# Shaping a helical minibinder around a phage tail protein

A tyrosine sits on a loop of this phage tail protein, offering a ring to lean against and a hydroxyl for hydrogen bonds. Nearby strands supply a tryptophan, a glutamate and several arginines. Our minibinder, 75 residues in three helices, meets this surface mainly through helix 1.

Target sequence: MELVLDPPRGVAPLRLGMTLDEAVAAVSGWGEPRVLVRGRNSATVSSSPDGVGVQALLEGGPTVTAVELWWPGEGRESSTRVLLDGDDVFATPAVDLFRRAAERGWTVDTSRPEYPVIPGVSLGFTRQTSQEIPRDAEGLPRYVTSVLVGGKDYYDFRYENRG

Starting binder: MSIKELLEQDLHRIARKIFRENLSLEEYEEIYEELVEVYKEFMEEVPDDEDSEDFINLFNYYLNAFEKIYKEKVR

Computed backbone of the complex, before any changes:
């Protein structure tokens, strides 16, 4: 199975801007989705095709603001490929993935090493887990543990009041 | 995905909020409440076994980071 990252639009069949019901319908082909409502204005729609965690995030409003993909933990494996411009995100060392992103002309912000981001695209990553996995000399996972697709302004909050 | 994995995903979403600039004291208090809820749910729903220690260590890492930042804001 292949999942293609398509920032700033989403990860098919999920698109930013979907309602909760649309997101549930979009992933129902993978089995029963899990819906978790958090407070009045936030929710997550989750499915786990081939063990990959696929989540639509509704953050402070009625529509999907991000799609996040999590590699399976607890020693489980998946044959699913998660593709960024043809590169398998979970099978490419994070430093190589970020170098290639920079070569494409994207700004890669690693100032928070556990949560690198590519603003203006947008892509976000997690490089931390409770699991025992290969780590580099700095103690960070060699591979990203999640990837998030957001809209172009999704990370603007990181750069507010920089000045 | 297991309940443990889902809770770790929640922990990461909360941790990403800790590092936002210009959070109000009210927002820090809400983040603290979220951390407490995740810990409580973990202790209630995840079977007690040796794998629990790894999650608790990660949780304490972010809790300690949060408390350090919060104490600096309150001073």
């Amino acid at each position: 199975m292949e999942l293609v990252l398509d920032p700033p639009r989403g990860v098919a069949p999920l698109r930013l801007g979907m309602t909760l019901d649309e997101a549930v319908a979009a992933v129902s082909g993978w089995g029963e989705p899990r819906v978790l409502v958090r407070g009045r204005n936030s929710a997550t729609v989750s499915s786990s095709p081939d063990g990959v965690g696929v989540q639509a995030l509704l953050e402070g409003g009625p529509t999907v603001t991000a799609v996040e993909l999590w590699w399976p933990g607890e020693g489980r494996e998946s044959s699913t490929r998660v593709l960024l411009d043809g590169d398998d995100v979970f099978a490419t060392p994070a430093v190589d993935l970020f170098r290639r992103a920079a070569e494409r002309g994207w700004t890669v912000d690693t100032s928070r090493p556990e949560y690198p981001v590519i603003p203006g695209v947008s892509l976000g990553f997690t490089r931390q887990t409770s699991q025992e996995i290969p780590r580099d000399a700095e103690g960070l996972p060699r591979y990203v543990t999640s990837v998030l697709v957001g809209g172009k302004d999704y990370y603007d909050f990181r750069y507010e009041n920089r000045g | 995905m297991s309940i443990k994995e889902l809770l770790e995903q929640d922990l990461h979403r909360i941790a990403r909020k800790i590092f936002r600039e210009n959070l109000s004291l009210e927002e820090y208090e809400e983040i603290y409440e979220e951390l407490v809820e995740v810990y409580k749910e973990f202790m209630e729903e995840v079977p007690d076994d040796e794998d629990s220690e790894d999650f608790i260590n990660l949780f304490n890492y972010y809790l300690n980071a949060f408390e350090k930042i919060y104490k600096e804001k309150v001073r």

Nothing here has been assayed: the structures and all effects on binding are computed predictions. Every mutation is in the binder, and each mutant is built from and compared with the baseline, the best design so far.

## 1. F19Y, N22D, L58V

Together, F19Y, N22D and L58V are predicted to be damaging. On helix 1, Y19 still leans against target R112 and Y115 but loses the backbone hydrogen bond to R112. Loop residue 22 trades target N161 for F157, while the shorter V58 on helix 3 no longer reaches target Q128. These small losses may add up.

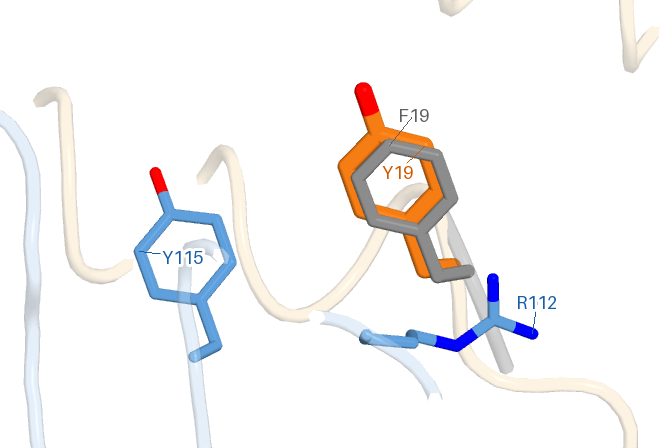
F19Y beside target R112 and Y115, with the old side chain gray, the new one orange and target residues blue. These views use one predicted model apiece and draw its polar contacts as dashes; the text follows the consensus of the predictions, so the two can differ.

## 2. E5D, A65E

Pairing E5D with A65E is predicted to be advantageous. Aspartate keeps the negative charge and the salt bridge from helix 1 to target R76, while position 65 on helix 3 has no lasting contact before or after. Neither obviously explains the gain, though binder E26 and E30 now engage target R40. This becomes the baseline.

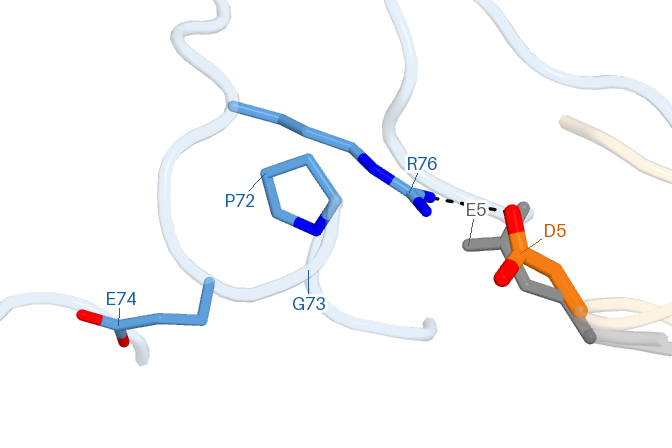
E5D near target E74 and R76.

## 3. R13S, V38E

R13S with V38E is predicted to be severely damaging. On helix 1, R13 hydrogen-bonds to target Q55 and lies against L57, whereas serine holds on to neither. Binder E38, on helix 2, turns a packing contact with target R38 into a salt bridge, but the binder shifts position. Losing the arginine's reach is a plausible cause.

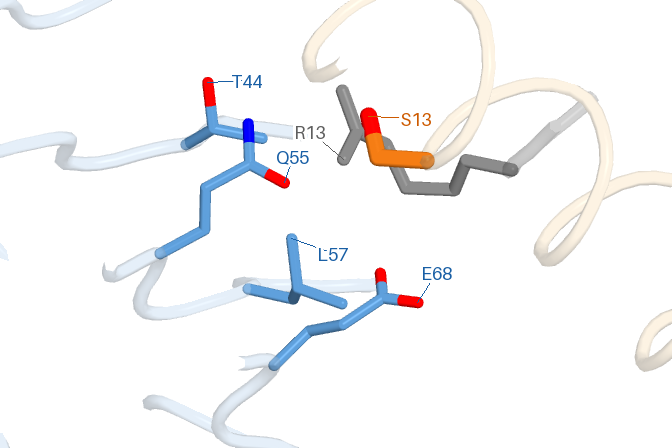
R13S with target Q55, L57 and E68.

## 4. L6I, R16Y

The prediction for L6I plus R16Y, both on helix 1, is also severely damaging. Y16 spreads across target Y115, V117, Y155, F157 and R158 but gives up the arginine's salt bridge to target E68. Residue 6 moves from target R34 to S46 and W70 as the binder repositions. Extra aromatic contact apparently cannot replace the charge pair.

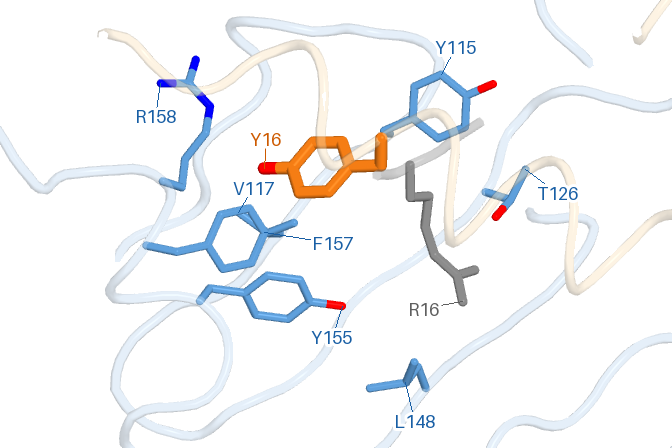
R16Y among target Y115, V117, Y155 and F157.

## 5. D10N, R16N

Two asparagines, D10N and R16N, are predicted to be highly damaging. Each neutralizes a charge on helix 1, so position 10 loses its salt bridge to target R38 and position 16 its bridge to target E68. N16 stays against target Y115 and hydrogen-bonds to R158, probably a poor exchange for those ion pairs.

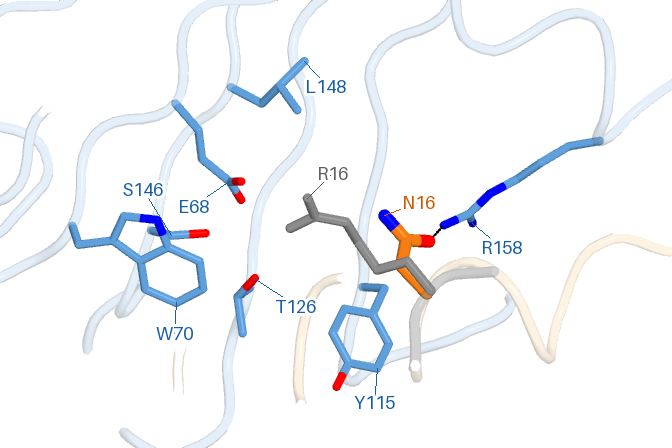
R16N with target E68, Y115 and R158.

## 6. D5Y, E8L, D10M, R16A

Combining D5Y, E8L, D10M and R16A is predicted to be severely damaging, and the binder has no reliable placement. The old side chains supplied salt bridges to target R76, R38 and E68, plus E8's hydrogen bonds to target S130. Their replacements are all uncharged, although no one mutation can be singled out.

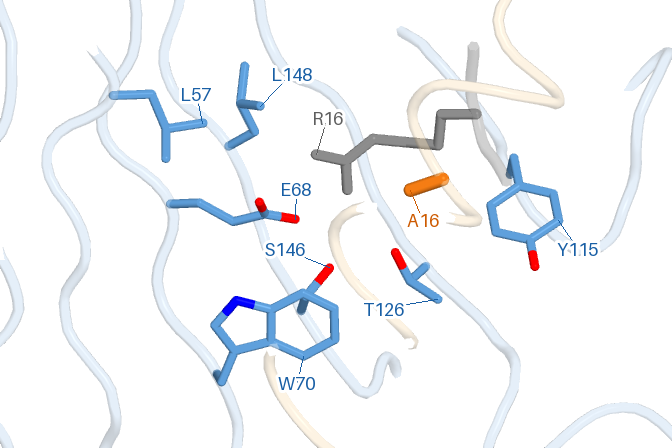
R16A with target E68, Y115 and T126.

## 7. R16H, Y61L

R16H alongside Y61L is predicted to be very damaging. Histidine keeps contact with target Y115 and hydrogen-bonds to the backbone of target F125. Shorter and usually neutral, it drops the bridge to target E68, which binder R13 picks up. Y61 on helix 3 only grazed target E114 and leucine loses even that, so position 16 is the likelier cause.

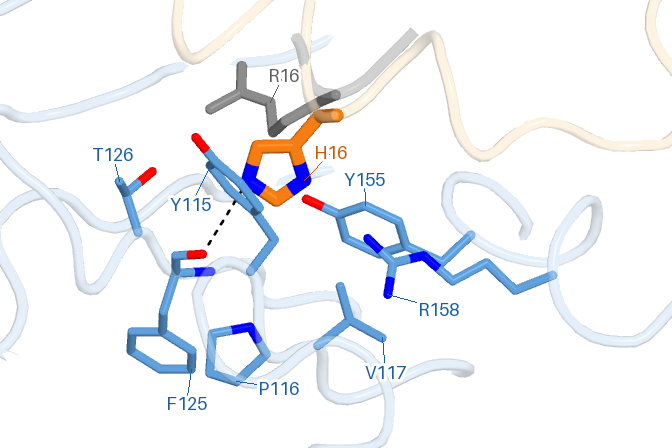
R16H near target Y115 and F125.

## 8. R20L, E34D, V38T, Y62K

The set R20L, E34D, V38T and Y62K is predicted to be damaging. At the end of helix 1, L20 exchanges target F157 for R112, V117 and R158. On helix 2, D34 gains a salt bridge to target R38 while T38 loses touch with it. K62 on helix 3 bonds to target Q128, abandoning the tyrosine's hydrogen bonds to target E114 and Y115, which may outweigh the gains.

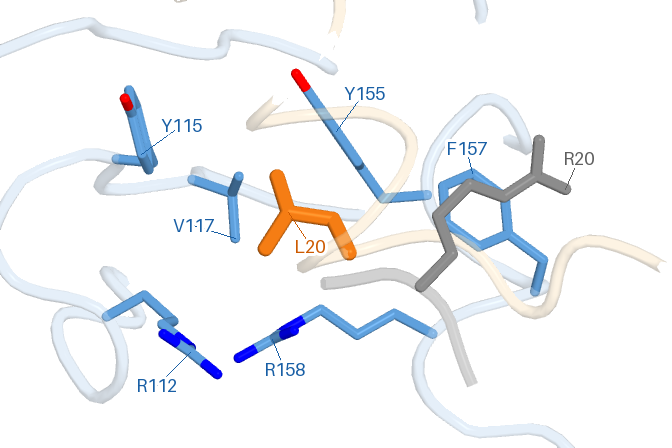
R20L among target R112, V117, F157 and R158.

## 9. Q9M, R16Y, D54Y

Q9M, R16Y and D54Y are predicted to be severely damaging as a group. M9 on helix 1 stays against target W70 but no longer hydrogen-bonds to Q55. Y54 on helix 3 keeps touching target S130 and removes a negative charge near target E132. Once again, Y16 collects hydrophobic neighbors, forfeits target E68 and comes with a shifted binder.

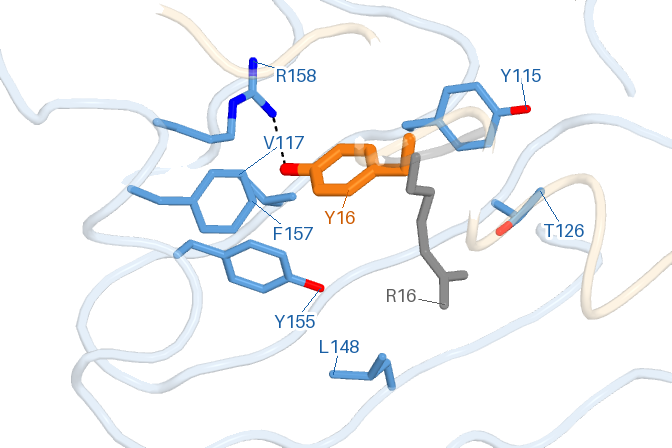
R16Y beside target Y115, V117 and Y155.

## 10. E8M, F19Y, D54P

With E8M, F19Y and D54P, the predicted effect is damaging. Methionine cannot reproduce the glutamate's hydrogen bonds to target S130, and Y19 again lacks the backbone bond to target R112. P54 does gain a backbone bond to S130 and touches target Q131. However, the binder moves and its H12 leaves target Y115 and T126, suggesting a poorer seat for helix 1.

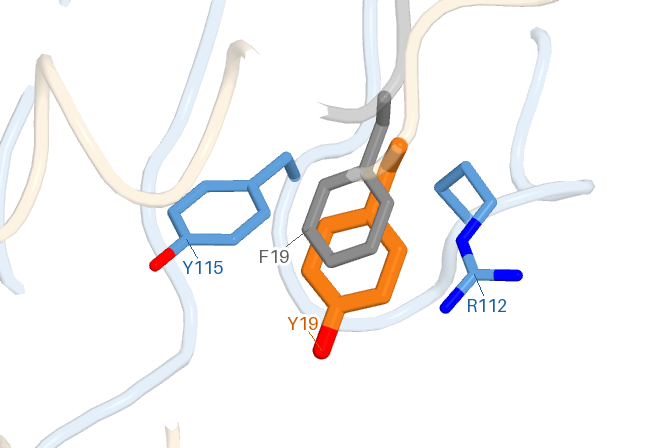
F19Y against target R112 and Y115.

## 11. Q9V, F19W, V38W, Y62M

The mutant carrying Q9V, F19W, V38W and Y62M is predicted to be highly damaging. V9 keeps target W70 but not the bond to Q55, and W19 finds no new partners beyond target R112 and Y115. W38 loses contact with target R38, while M62 gives up the tyrosine's hydrogen bonds and merely brushes Y115. The added bulk seems to buy nothing.

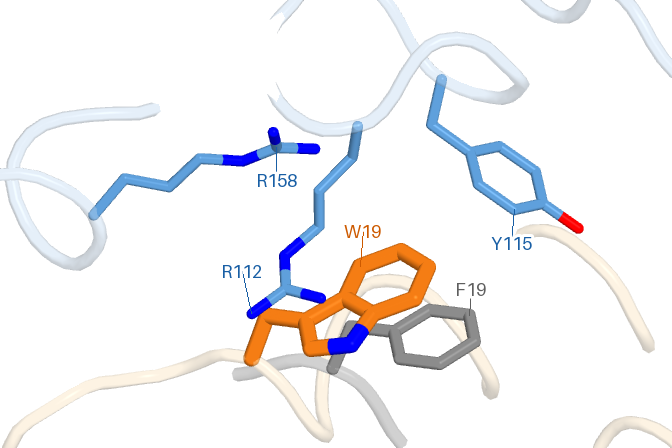
F19W with target R112, Y115 and R158.

## 12. Q9A, F19V, R20F, D54N

Q9A, F19V, R20F and D54N together are predicted to be advantageous. F20 extends beyond target F157 to R112, Y115, V117 and R158, a patch whose rings and long aliphatic segments suit a hydrophobic side chain. The smaller V19 still touches R112 and Y115, and A9 still touches target W70, though each sheds a hydrogen bond.

N54 removes the like charge near target E132 and hydrogen-bonds to the backbone of target S130. Positions 20 and 54 look the most helpful, but neither is tested alone. All four mutations enter the baseline.

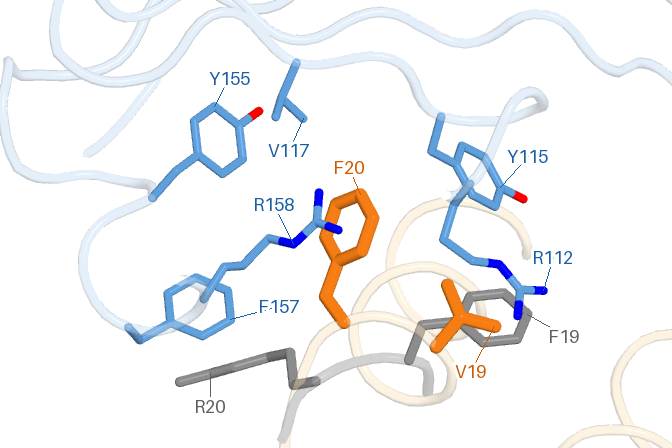
R20F and F19V with target R112, Y115, V117 and F157.

## 13. E8D, R13I, R16W

E8D, R13I and R16W are predicted to be severely damaging, leaving no trustworthy binding position. In the baseline, both arginines pair with target E68, and E8 hydrogen-bonds to target T129 and S130. Isoleucine and tryptophan offer that glutamate no countercharge, and aspartate may be too short to stand in for E8.

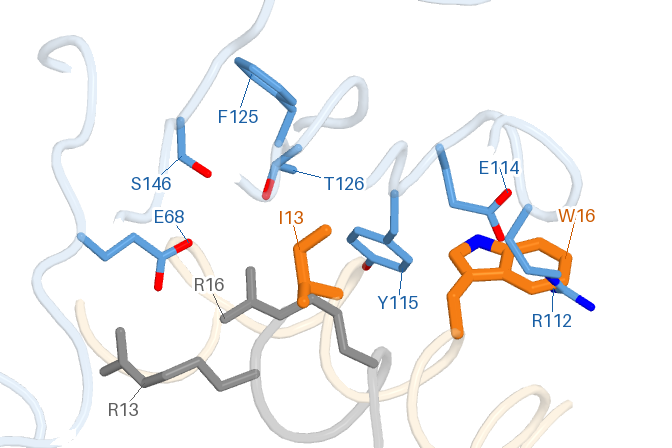
R13I and R16W, laid onto the earlier design's pose, near target E68, Y115 and T126.

## 14. A15L, R16N, V19Y

Three helix 1 mutations, A15L, R16N and V19Y, are predicted to be very damaging. L15 touches target Y115 just as alanine did, and Y19 gains a backbone bond to target R112. N16, however, loses both the salt bridge to target E68 and a hydrogen bond to T126, which fits the earlier results at this position.

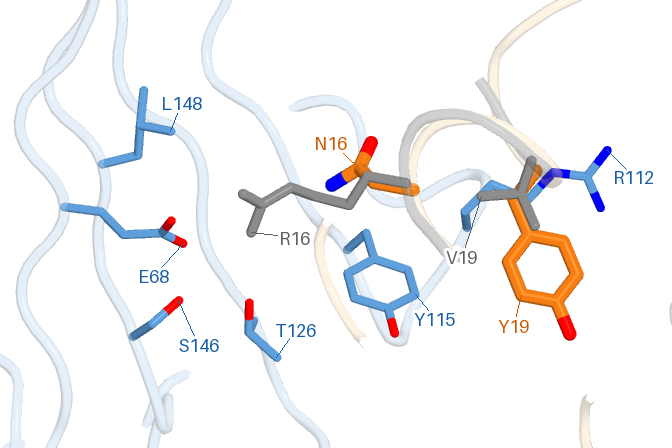
R16N and V19Y with target E68, R112, Y115 and T126.

## 15. H12W, E37Q

For H12W with E37Q, the prediction is damaging. In the middle of helix 1, H12 nestles among target W70, Y115, T126 and Q128, hydrogen-bonding to Y115 and the Q128 backbone. Tryptophan keeps those neighbors and adds target T129 but makes neither bond. Position 37 on helix 2 has no steady contact either way, so the lost bonds are the likelier explanation.

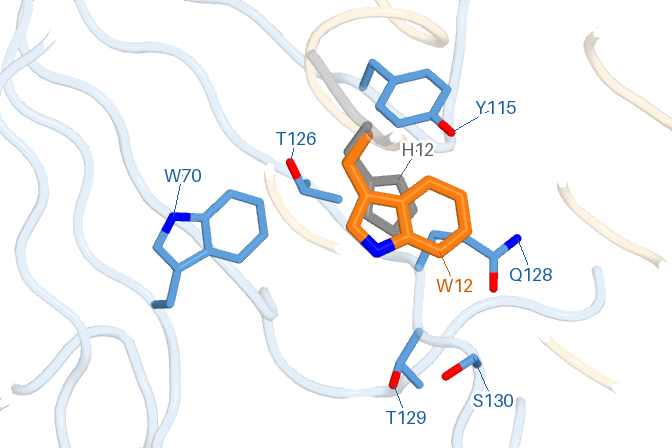
H12W among target W70, Y115, T126 and Q128.

## 16. L6N, R13K, Y62R, E65D

L6N, R13K, Y62R and E65D are predicted to be severely damaging in combination. K13 retains target Q55 and L57 but misses E68, despite its positive charge. N6 lets go of target R34 and L36, R62 swaps target Y115 for a salt bridge to E114, and D65 loses a faint contact with target R112. The binder shifts, and the blame may be shared.

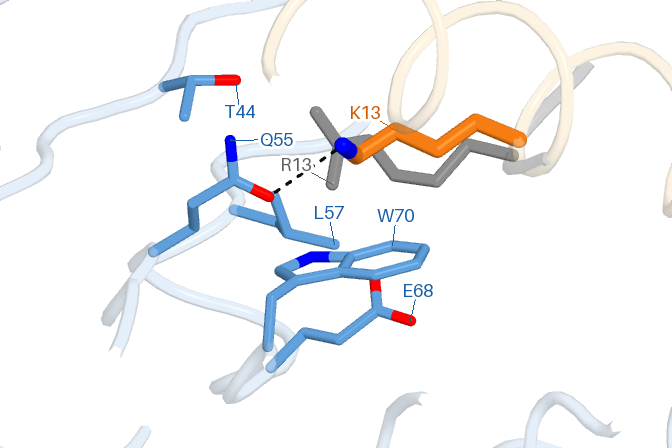
R13K with target Q55, L57 and E68.

## 17. L6W, A15H, F20M

L6W, A15H and F20M are predicted to be advantageous. Where leucine touched target R34 and L36, the broad W6 ring covers R34, S46, S47, G53 and Q55, a surface whose small residues probably leave it room. H15 adds a hydrogen bond to its contact with target Y115. M20 covers less than phenylalanine but keeps target Y115 and R158, gaining a backbone bond to the latter. Any of these could contribute, and all join the baseline.

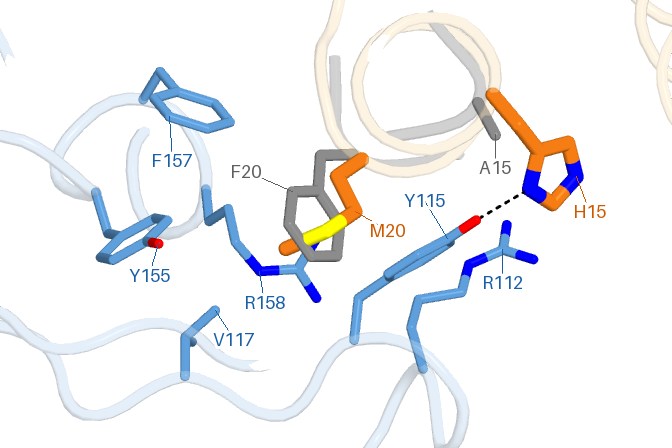
F20M and A15H near target Y115, F157 and R158.

## 18. W6H, L58Y

W6H plus L58Y is predicted to be damaging. The smaller H6 hydrogen-bonds to target R34 but uncovers the rest of the tryptophan's patch. Y58 reaches beyond target S130 to Q128 and T129, bonding to the T129 backbone, while binder H12 loses target W70 and T126. Reduced coverage at position 6, or disturbance of H12, could account for the result.

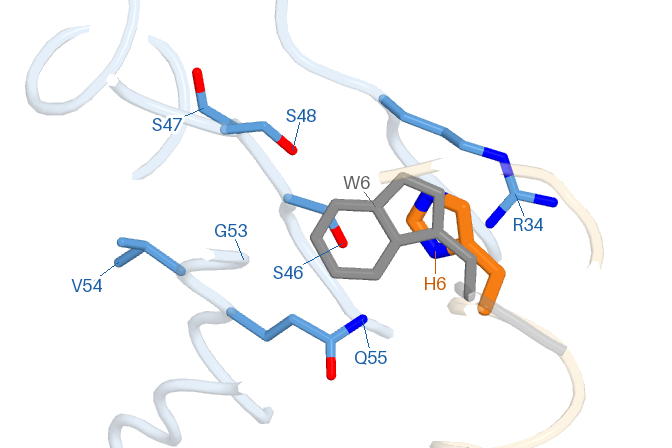
W6H with target R34, S46, G53 and Q55.

## 19. L7F, E21L, F55M

The combination of L7F, E21L and F55M is predicted to be damaging. F7 on helix 1 loses a slight contact with target R38, M55 on helix 3 skims target S130 as before, and loop residue 21 moves from target F157 to R158. These peripheral changes explain little directly, though binder W6 and H12 lose contacts and binder R13 nears the like-charged target R38.

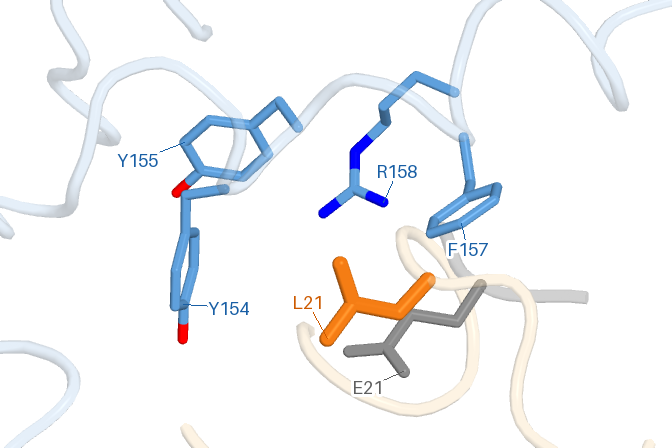
E21L near target F157 and R158.

## What this target wants

Mutant 17 is the best design overall and is predicted to be far better than the start, with a confidently modelled interface. It carries E5D, L6W, Q9A, A15H, F19V, R20M, D54N and A65E.

Final binder: MSIKDWLEADLHRIHRKIVMENLSLEEYEEIYEELVEVYKEFMEEVPDDEDSENFINLFNYYLNEFEKIYKEKVR

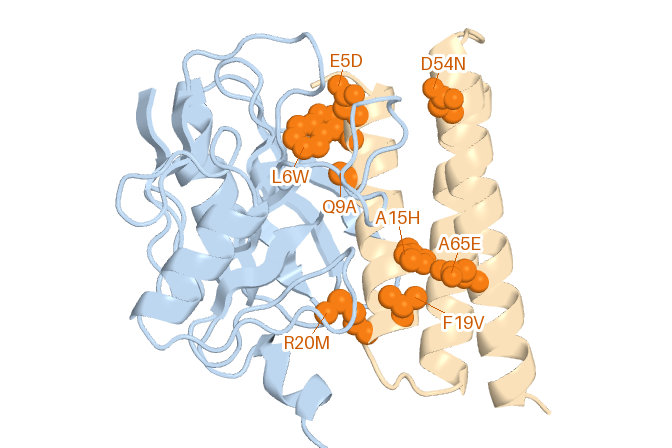
The final complex, with the target pale blue, the binder pale orange and side chains that differ from the start as orange spheres.

The predictions favor a helix 1 anchored by arginines at binder positions 13 and 16, both facing target E68. Every mutant replacing either is predicted to be severely damaging, although each also carries other mutations. Histidine at 12 suits its partly polar pocket, and glutamate at 8 hydrogen-bonds to target S130. Acids at 5 and 10 match target R76 and R38, with helix 2 glutamates meeting target R34, R38 and R40.

Around that polar core, the favored designs place a broad aromatic at 6, a small residue at 9 against target W70, and a neutral asparagine at 54 near target E132. Target Y115 is surrounded by histidine at 15, a compact valine at 19, a hydrophobic side chain at 20 and tyrosine at 62.

The predictions argue against stripping charge from helix 1, enlarging position 19 to tyrosine or tryptophan, or replacing binder Y62. Above all, they disfavor buying hydrophobic contact at the cost of the salt bridges to target E68.